# Editing a minibinder against a hydrogenase maturation protease

The target was a hydrogenase maturation protease from Desulfurobacteriaceae.

Target sequence: MKAIVIGVGNPSFGDDGAGAEVVKELKGKVATCHLLSPSLEILERVKGYDLAVLVDAVDVGLKPGEIVEFSVEKGRNRERFGGLTHSLSMEEVITTGYELFPETMPKKVIFIGIQVKEMSPFKGKLSSEVKKAVKKVKERVEELLNL

Starting binder: EEIRRFSRFDLDDEEDERDAERAARLRRRFDFGRDPSESRLIAFLMRIYRARHADSDEDPEEREARERKVRAKLLRLTLKLQFDEFIRAARRRQ

Modelled complex:
């Protein structure tokens, strides 16, 4: 099974770098890609993989460092997907990919979000809560990919 | 699913010179076809889409209409992502 981990976010802005840090810690163990922000480029980067794991910082009012996860599988009915996560542009990218390009999408896409505490430009480090979440997400990704 | 969150920004409501400069950058960013990397990415995705339907017996007019709708959807999603990044950048200043 061919897998990729895509980390999203800007490491110069505090907890916005959470996804980048996860990818940095997995580099050399699995195919990785880092994007500074969500974009349609994700659809290009997942082409040719059976499984893609996307990791991004989210700001959806959870406790700092809280982790959310959802997945989308090829062949599932998507007209009723959404609601609770409809504010996440990354989910729209994934569902658009399955709608328009089903043959080039992975069999499964897993999204993992880490709730930020702060994204101040004057703090170049992850908050302690998010740093702990990054370690948990790295372990979760290793489990998902049998690394 | 209907994407109604795309909109043009009205950035002139509370203008001073600093805000006006920022507003002008955002208007340029949201103009269609302004960023060549966006045009290249959409063209790449449209090539994949068209190859998927290469053997279709569709009427050419129907094919063109469908492709135009798909391209428009990709462009609207691109603009939504750029708007979300603008909001994310504004939060970094706090």
């Amino acid at each position: 099974m061919k897998a990729i981990v895509i980390g999203v976010g800007n490491p110069s802005f505090g907890d916005d770098g959470a996804g980048a840090e996860v990818v940095k810690e997995l580099k050399g163990k699995v195919a990785t890609c880092h994007l500074l922000s969500p974009s349609l480029e994700i659809l290009e980067r997942v082409k040719g993989y059976d499984l893609a794991v996307l990791v991004d910082a989210v700001d959806v009012g959870l406790k700092p460092g809280e982790i959310v996860e959802f997945s989308v599988e090829k062949g599932r009915n998507r007209e009723r997907f959404g609601g609770l996560t409809h504010s996440l542009s990354m989910e729209e990218v994934i569902t658009t990919g399955y709608e328009l390009f089903p043959e080039t999408m992975p069999k499964k896409v897993i999204f993992i979000g880490i709730q930020v505490k702060e994204m101040s430009p004057f703090k170049g480090k992850l908050s302690s809560e998010v740093k702990k979440a990054v370690k948990k997400v790295k372990e979760r990704v290793e489990e998902l990919l049998n690394l | 699913e209907e994407i109604r969150r795309f909109s043009r920004f009205d950035l002139d409501d509370e203008e001073d010179e600093r805000d006006a400069e920022r507003a002008a950058r955002l208007r340029r960013r949201f103009d269609f076809g302004r960023d060549p990397s966006e045009s290249r990415l959409i063209a790449f995705l449209m090539r994949i889409y068209r190859a998927r339907h290469a053997d279709s017996d569709e009427d050419p007019e129907e094919r063109e209409a469908r492709e135009r709708k798909v391209r428009a959807k990709l462009l609207r999603l691109t603009l939504k992502l750029q708007f979300d990044e603008f909001i994310r950048a504004a939060r970094r200043r706090q």

All structures here were computed rather than measured, as was every verdict on whether an edit helped binding, hurt it or left it alone.

Round 1. K73I/R92I left predicted binding about level with the starting design, which remained the incumbent. On binder helix 4, K73 had formed a salt bridge with target E99, whereas I73 only grazed T96 and L100. Binder I92 kept the arginine's contact with target F13 and exchanged its salt bridge to D16 for packing against P121. New nonpolar contact may have offset the lost charge pairs.

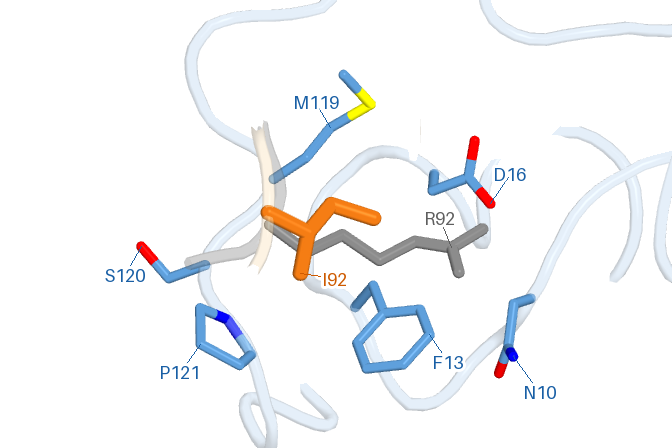
R92I near target F13, D16 and P121, with the old side chain gray, the new one orange and target residues blue. The close-ups each come from a single predicted structure, whose polar contacts are dashed; a bond that most other predictions lack is treated as absent in the text.

Round 2. F44I/V70L/D84E/R91Q gave a predicted loss and was dropped. In the incumbent, binder F44 on helix 3 lay against target E44, while on helix 4, V70 touched target L100, D84 hydrogen-bonded to S89 and R91 paired with D59. The variant could not be placed reliably, so the cause stayed unclear.

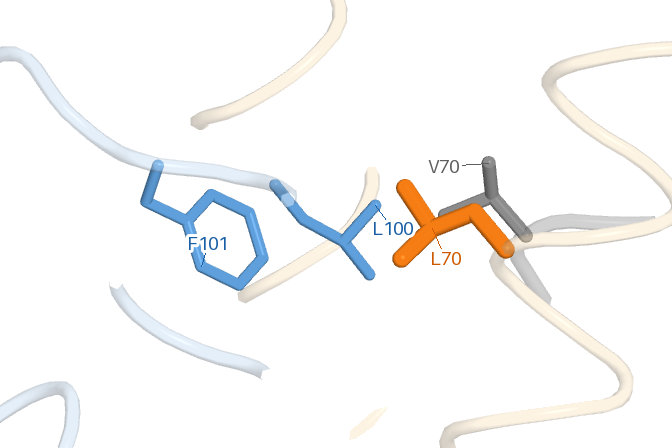
V70L beside target L100 and F101.

Round 3. D84R/R92I was superior by the score and became the incumbent. Binder position 84 traded its hydrogen bond to target S89 for a salt bridge with E92, plausibly because a long, positive side chain suits that acidic neighbor. Binder I92 again gave up target D16, and settled against F13, M119, S120 and P121, a largely nonpolar loop surface. R92I had also featured in the first round's tie, which pointed toward D84R, although K73I clouded that comparison.

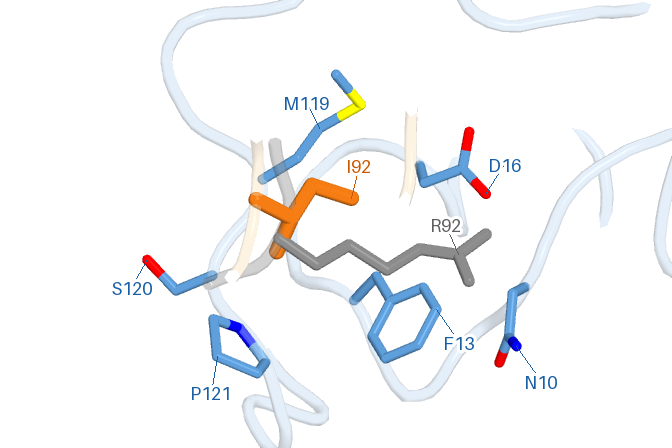
R92I among target F13, D16, M119, S120 and P121.

Round 4. L41T/K73I/K80L/R88K brought a predicted gain, and all four edits were carried forward. On binder helix 3, T41 touched target L40 where leucine had touched E41 and E44. Binder I73 and L80 gave up salt bridges to target E99 and E92, keeping only faint contact with L100 and E92. Binder K88 preserved the bridge to target D16 and added packing on M119. The discarded bridges may have been worth little, as exposed ones often are, but no edit could be credited alone.

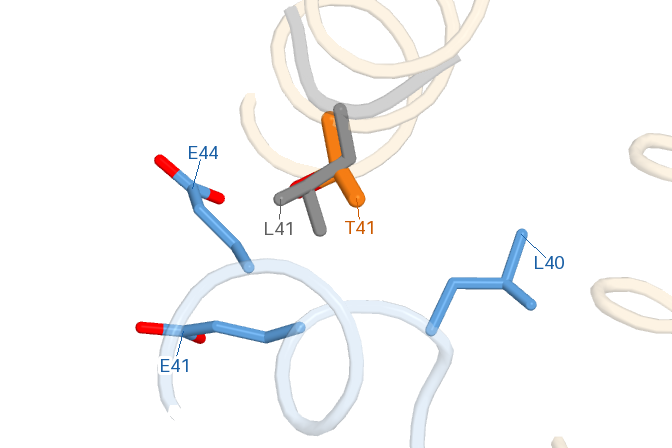
L41T near target L40, E41 and E44.

Round 5. E2H/F44S/L74W/I92Q was far less likely to bind, by the model, and was set aside. Binder L74 on helix 4 had rested on target L40 and F101. Tryptophan also reached L43, T96 and L100, but the pose shifted, perhaps to accommodate its bulk. Binder S44 replaced packing on target E44 and K47 with a hydrogen bond to E44, and Q92 lost target S120 and P121. Binder position 2 had no stable contact either way.

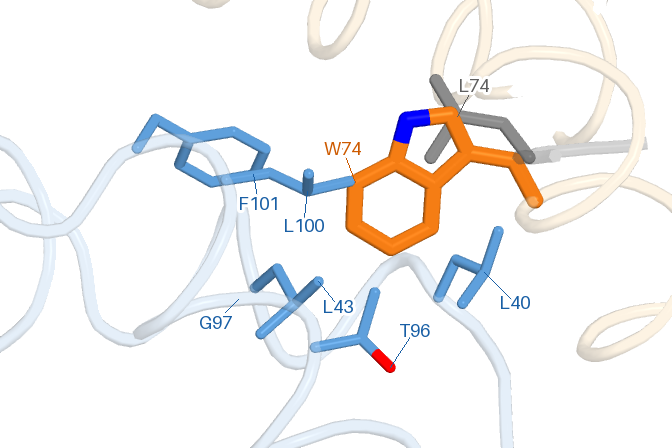
L74W among target L40, L43, T96, L100 and F101.

Round 6. With E1R/L45I/L80Y/R84K came a predicted loss, so the incumbent stood. Binder R84, which by now engaged both target S89 and E92, became a lysine that merely brushed S87 and S89. On helix 3, I45 held target L43 and F101 but lost L40. Binder Y80 gained packing on target E92, and position 1 stayed out of the interface. The weakening at 84 and 45 was a plausible cause.

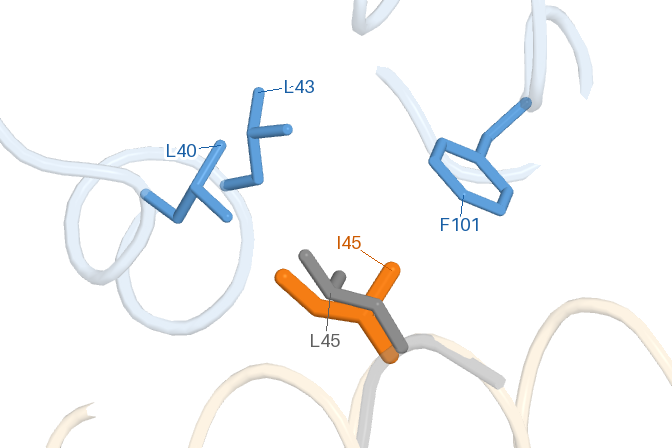
L45I facing target L40, L43 and F101.

Round 7. F44Y/R52K/L81M/R84K proved inferior by the score and was not kept. Binder Y44 hydrogen-bonded to target K47, and K52 on helix 3 retained the salt bridge to E103 but lost P102. On helix 4, M81 touched target L40 in place of S89. Binder K84 again lacked arginine's hydrogen bond and salt bridge, suggesting that positive charge alone was insufficient there.

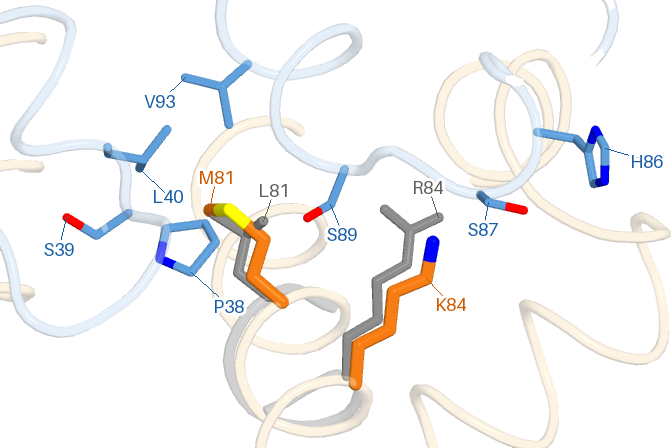
L81M and R84K near target P38, S39, L40, S89 and V93.

Round 8. L45I/L77F produced a large predicted loss and was discarded. Both binder leucines had packed against target L40, with L45 also meeting L43 and F101, and L77 meeting E92 and T96. No dependable pose emerged. Branching near the backbone at 45, or a rigid ring at 77, may have fitted this shared surface poorly.

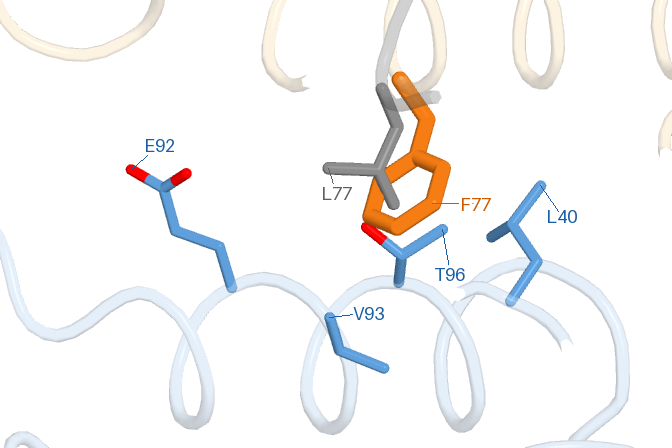
L77F near target L40, E92, V93 and T96.

Round 9. F44Y/L45I/K88F/I92L was markedly inferior by the score, leaving the incumbent in place. The model found no convincing complex, so the new contacts were unknown. Phenylalanine at binder position 88 could not have kept the salt bridge to target D16, and the other edits altered residues facing target E44, L40 and F13.

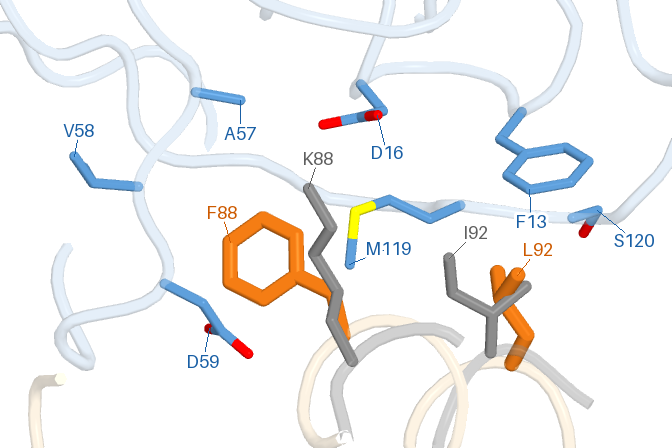
I92L and K88F near target F13, D16, M119 and S120.

Round 10. R84E/E85Q was less likely to bind, by the model, and went no further. Binder Q85 touched target S37 just as glutamate had. Binder E84 still hydrogen-bonded to target S89 but lost the salt bridge to E92. Placing an acid near another acid seemed the likelier culprit.

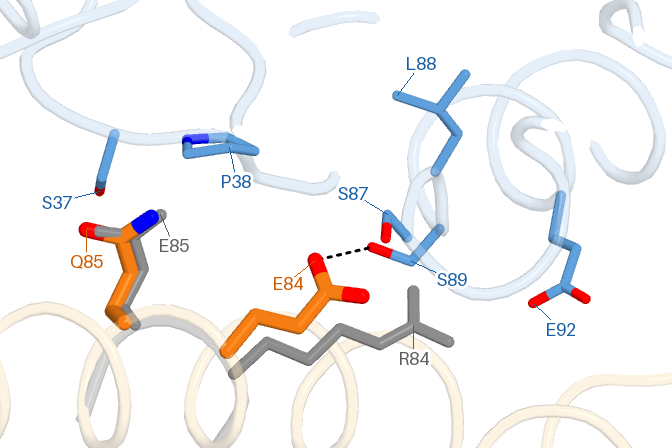
R84E and E85Q near target S37, S89 and E92.

Round 11. Y49L/I73V/R84Q/E85M made no clear difference by the score, and the incumbent stayed. On binder helix 3, L49 nearly lost the tyrosine's contact with target F101, while V73 packed more fully on L100 and M85 still touched S37. Binder Q84 hydrogen-bonded to and packed against target S89 without bridging to E92. That bridge therefore appeared dispensable in this combination, with a neutral polar residue at 84.

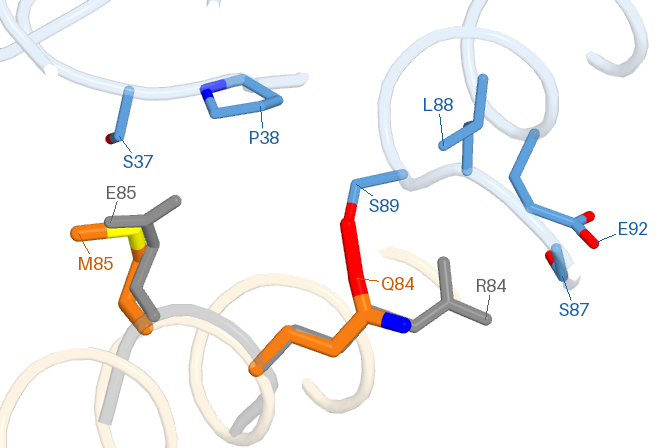
R84Q and E85M near target S37, S89 and E92.

Round 12. D10V/F44R/R52L/R93M yielded a predicted gain and took over as incumbent, with a shifted pose. Binder R44 added a salt bridge to target E44, where phenylalanine had only packed. Binder L52 surrendered its bridge to target E103 and lay against F101, E103 and T104. Binder M93 reached target P121, where arginine had made no lasting contact, while V10 stayed clear of the target. Charge matching and wider nonpolar coverage could both have contributed.

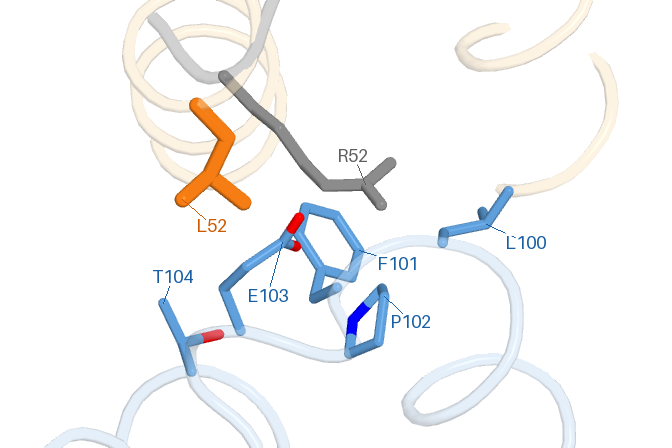
R52L beside target F101, P102, E103 and T104.

Round 13. L45R/I73T/L81P/R84L suffered a large predicted loss and was rejected. It had no trustworthy pose. Binder R45 presumably brought charge to the greasy patch of target L40, L43 and F101, and proline could have disrupted helix 4 where L81 met target P38, S39, S89 and V93. Binder L84 could not reproduce arginine's polar bonds, now including one to the target H86 backbone, and T73 offered target L100 less nonpolar surface.

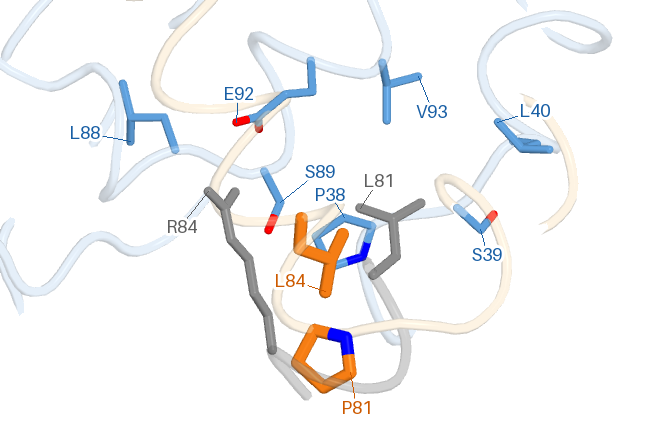
R84L and L81P, laid onto the earlier design's pose, near target P38, S39, S89, E92 and V93.

Round 14. By the model, I3R/L45K/V70M/I92Y was much less likely to bind, and the incumbent held. Again the binder could not be placed with confidence. Charge at binder position 45 was once more a suspect, though larger residues at 70 and 92 might have crowded target L100 and the surface around F13. Binder I3 had made no steady contact.

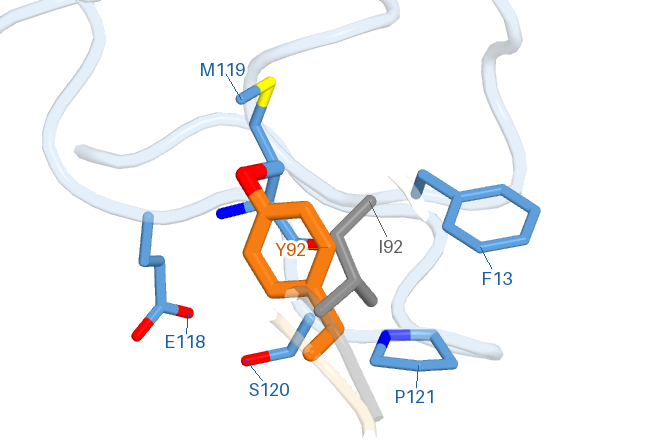
I92Y near target F13, M119, S120 and P121.

Round 15. L11V/I42K was inferior by the score and was abandoned. Binder loop position 11 had no stable contact before or after, and K42 on helix 3 lost only a glancing touch on target L40. Elsewhere, binder L74 lost target F101 and L81 lost S89. The edited residues' own contacts did little to explain the result.

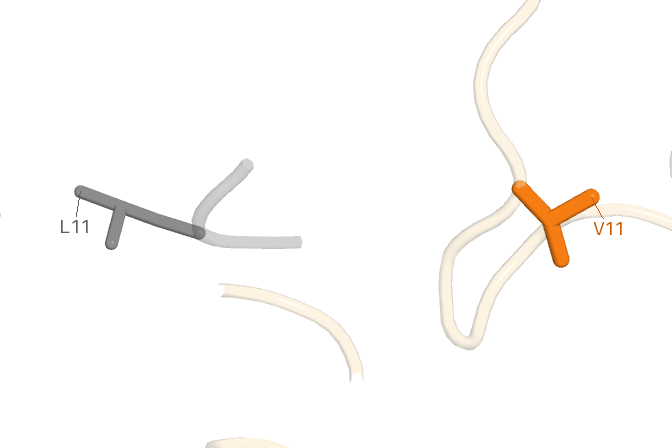
L11V, with the old binder laid onto the new pose and no target residue close enough to draw.

Round 16. I42W/R44Q/L74V/L81R led to a large predicted loss and was not adopted. Without a reliable pose, the reasons could only be inferred. Binder Q44 could not form the salt bridge to target E44, and V74 was probably too short to span L40, L100 and F101. Binder R81 brought charge toward target P38 and V93, while W42 added bulk near L40.

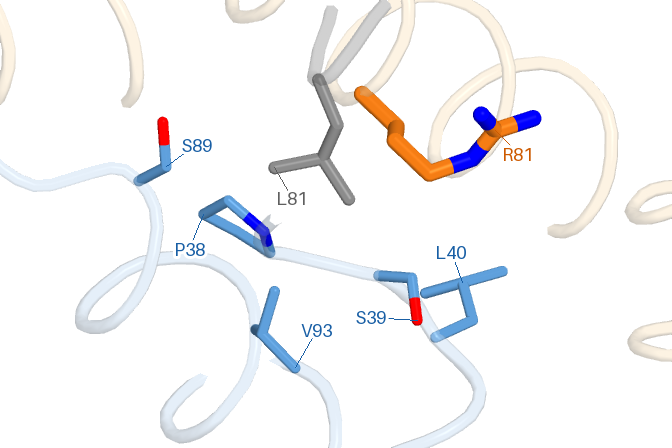
L81R, laid onto the earlier design's pose, near target P38, S39, L40, S89 and V93.

Round 17. S7Y/R84H/E85S/K88I was far inferior by the score, so the incumbent remained. On binder helix 1, Y7 newly packed on target H86 and hydrogen-bonded to its backbone. However, binder H84 lost the bonds to target H86, S89 and E92, S85 scarcely reached S37, and I88 kept M119 but lost D16. The added contact apparently could not repay those losses.

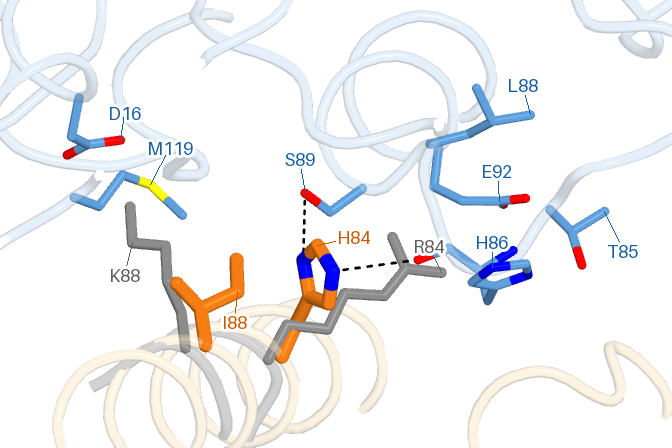
R84H and K88I near target D16, H86, S89, E92 and M119.

The best design came from round 12 and carried D10V/L41T/F44R/R52L/K73I/K80L/D84R/R88K/R92I/R93M. It was far more likely to bind than the start, by the model, and its predicted interface was confident.

Final binder: EEIRRFSRFVLDDEEDERDAERAARLRRRFDFGRDPSESRTIARLMRIYRALHADSDEDPEEREARERKVRAILLRLTLLLQFREFIKAARIMQ

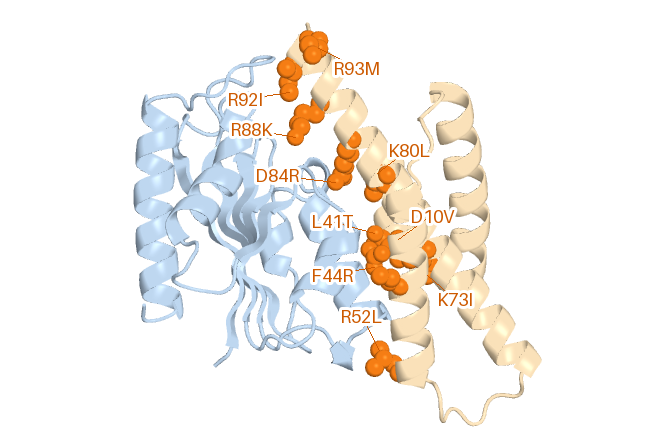
The whole final complex, with the target pale blue, the binder pale orange and side chains that differ from the start as orange spheres.

No edit was tested alone, so the lessons rest on combinations. The predictions favored a nonpolar core on binder helices 3 and 4, with leucines at 45, 74, 77 and 81 covering target P38, L40, L43, V93, L100 and F101. Every variant that changed one of them fared worse. Nonpolar residues also suited the margins: binder L52 beside target F101, and I92 and M93 on the loop surface around P121.

Around that core, the predictions favored positive side chains facing particular acids: binder R44 with target E44, K88 with D16, and R84 with E92. Position 84 seemed to want hydrogen bonding to target S89 as well, and glutamine was tolerated there. They argued against charge, proline or altered bulk in the leucine core, against an acid, lysine or histidine at 84, and against giving up the positive charge at 88.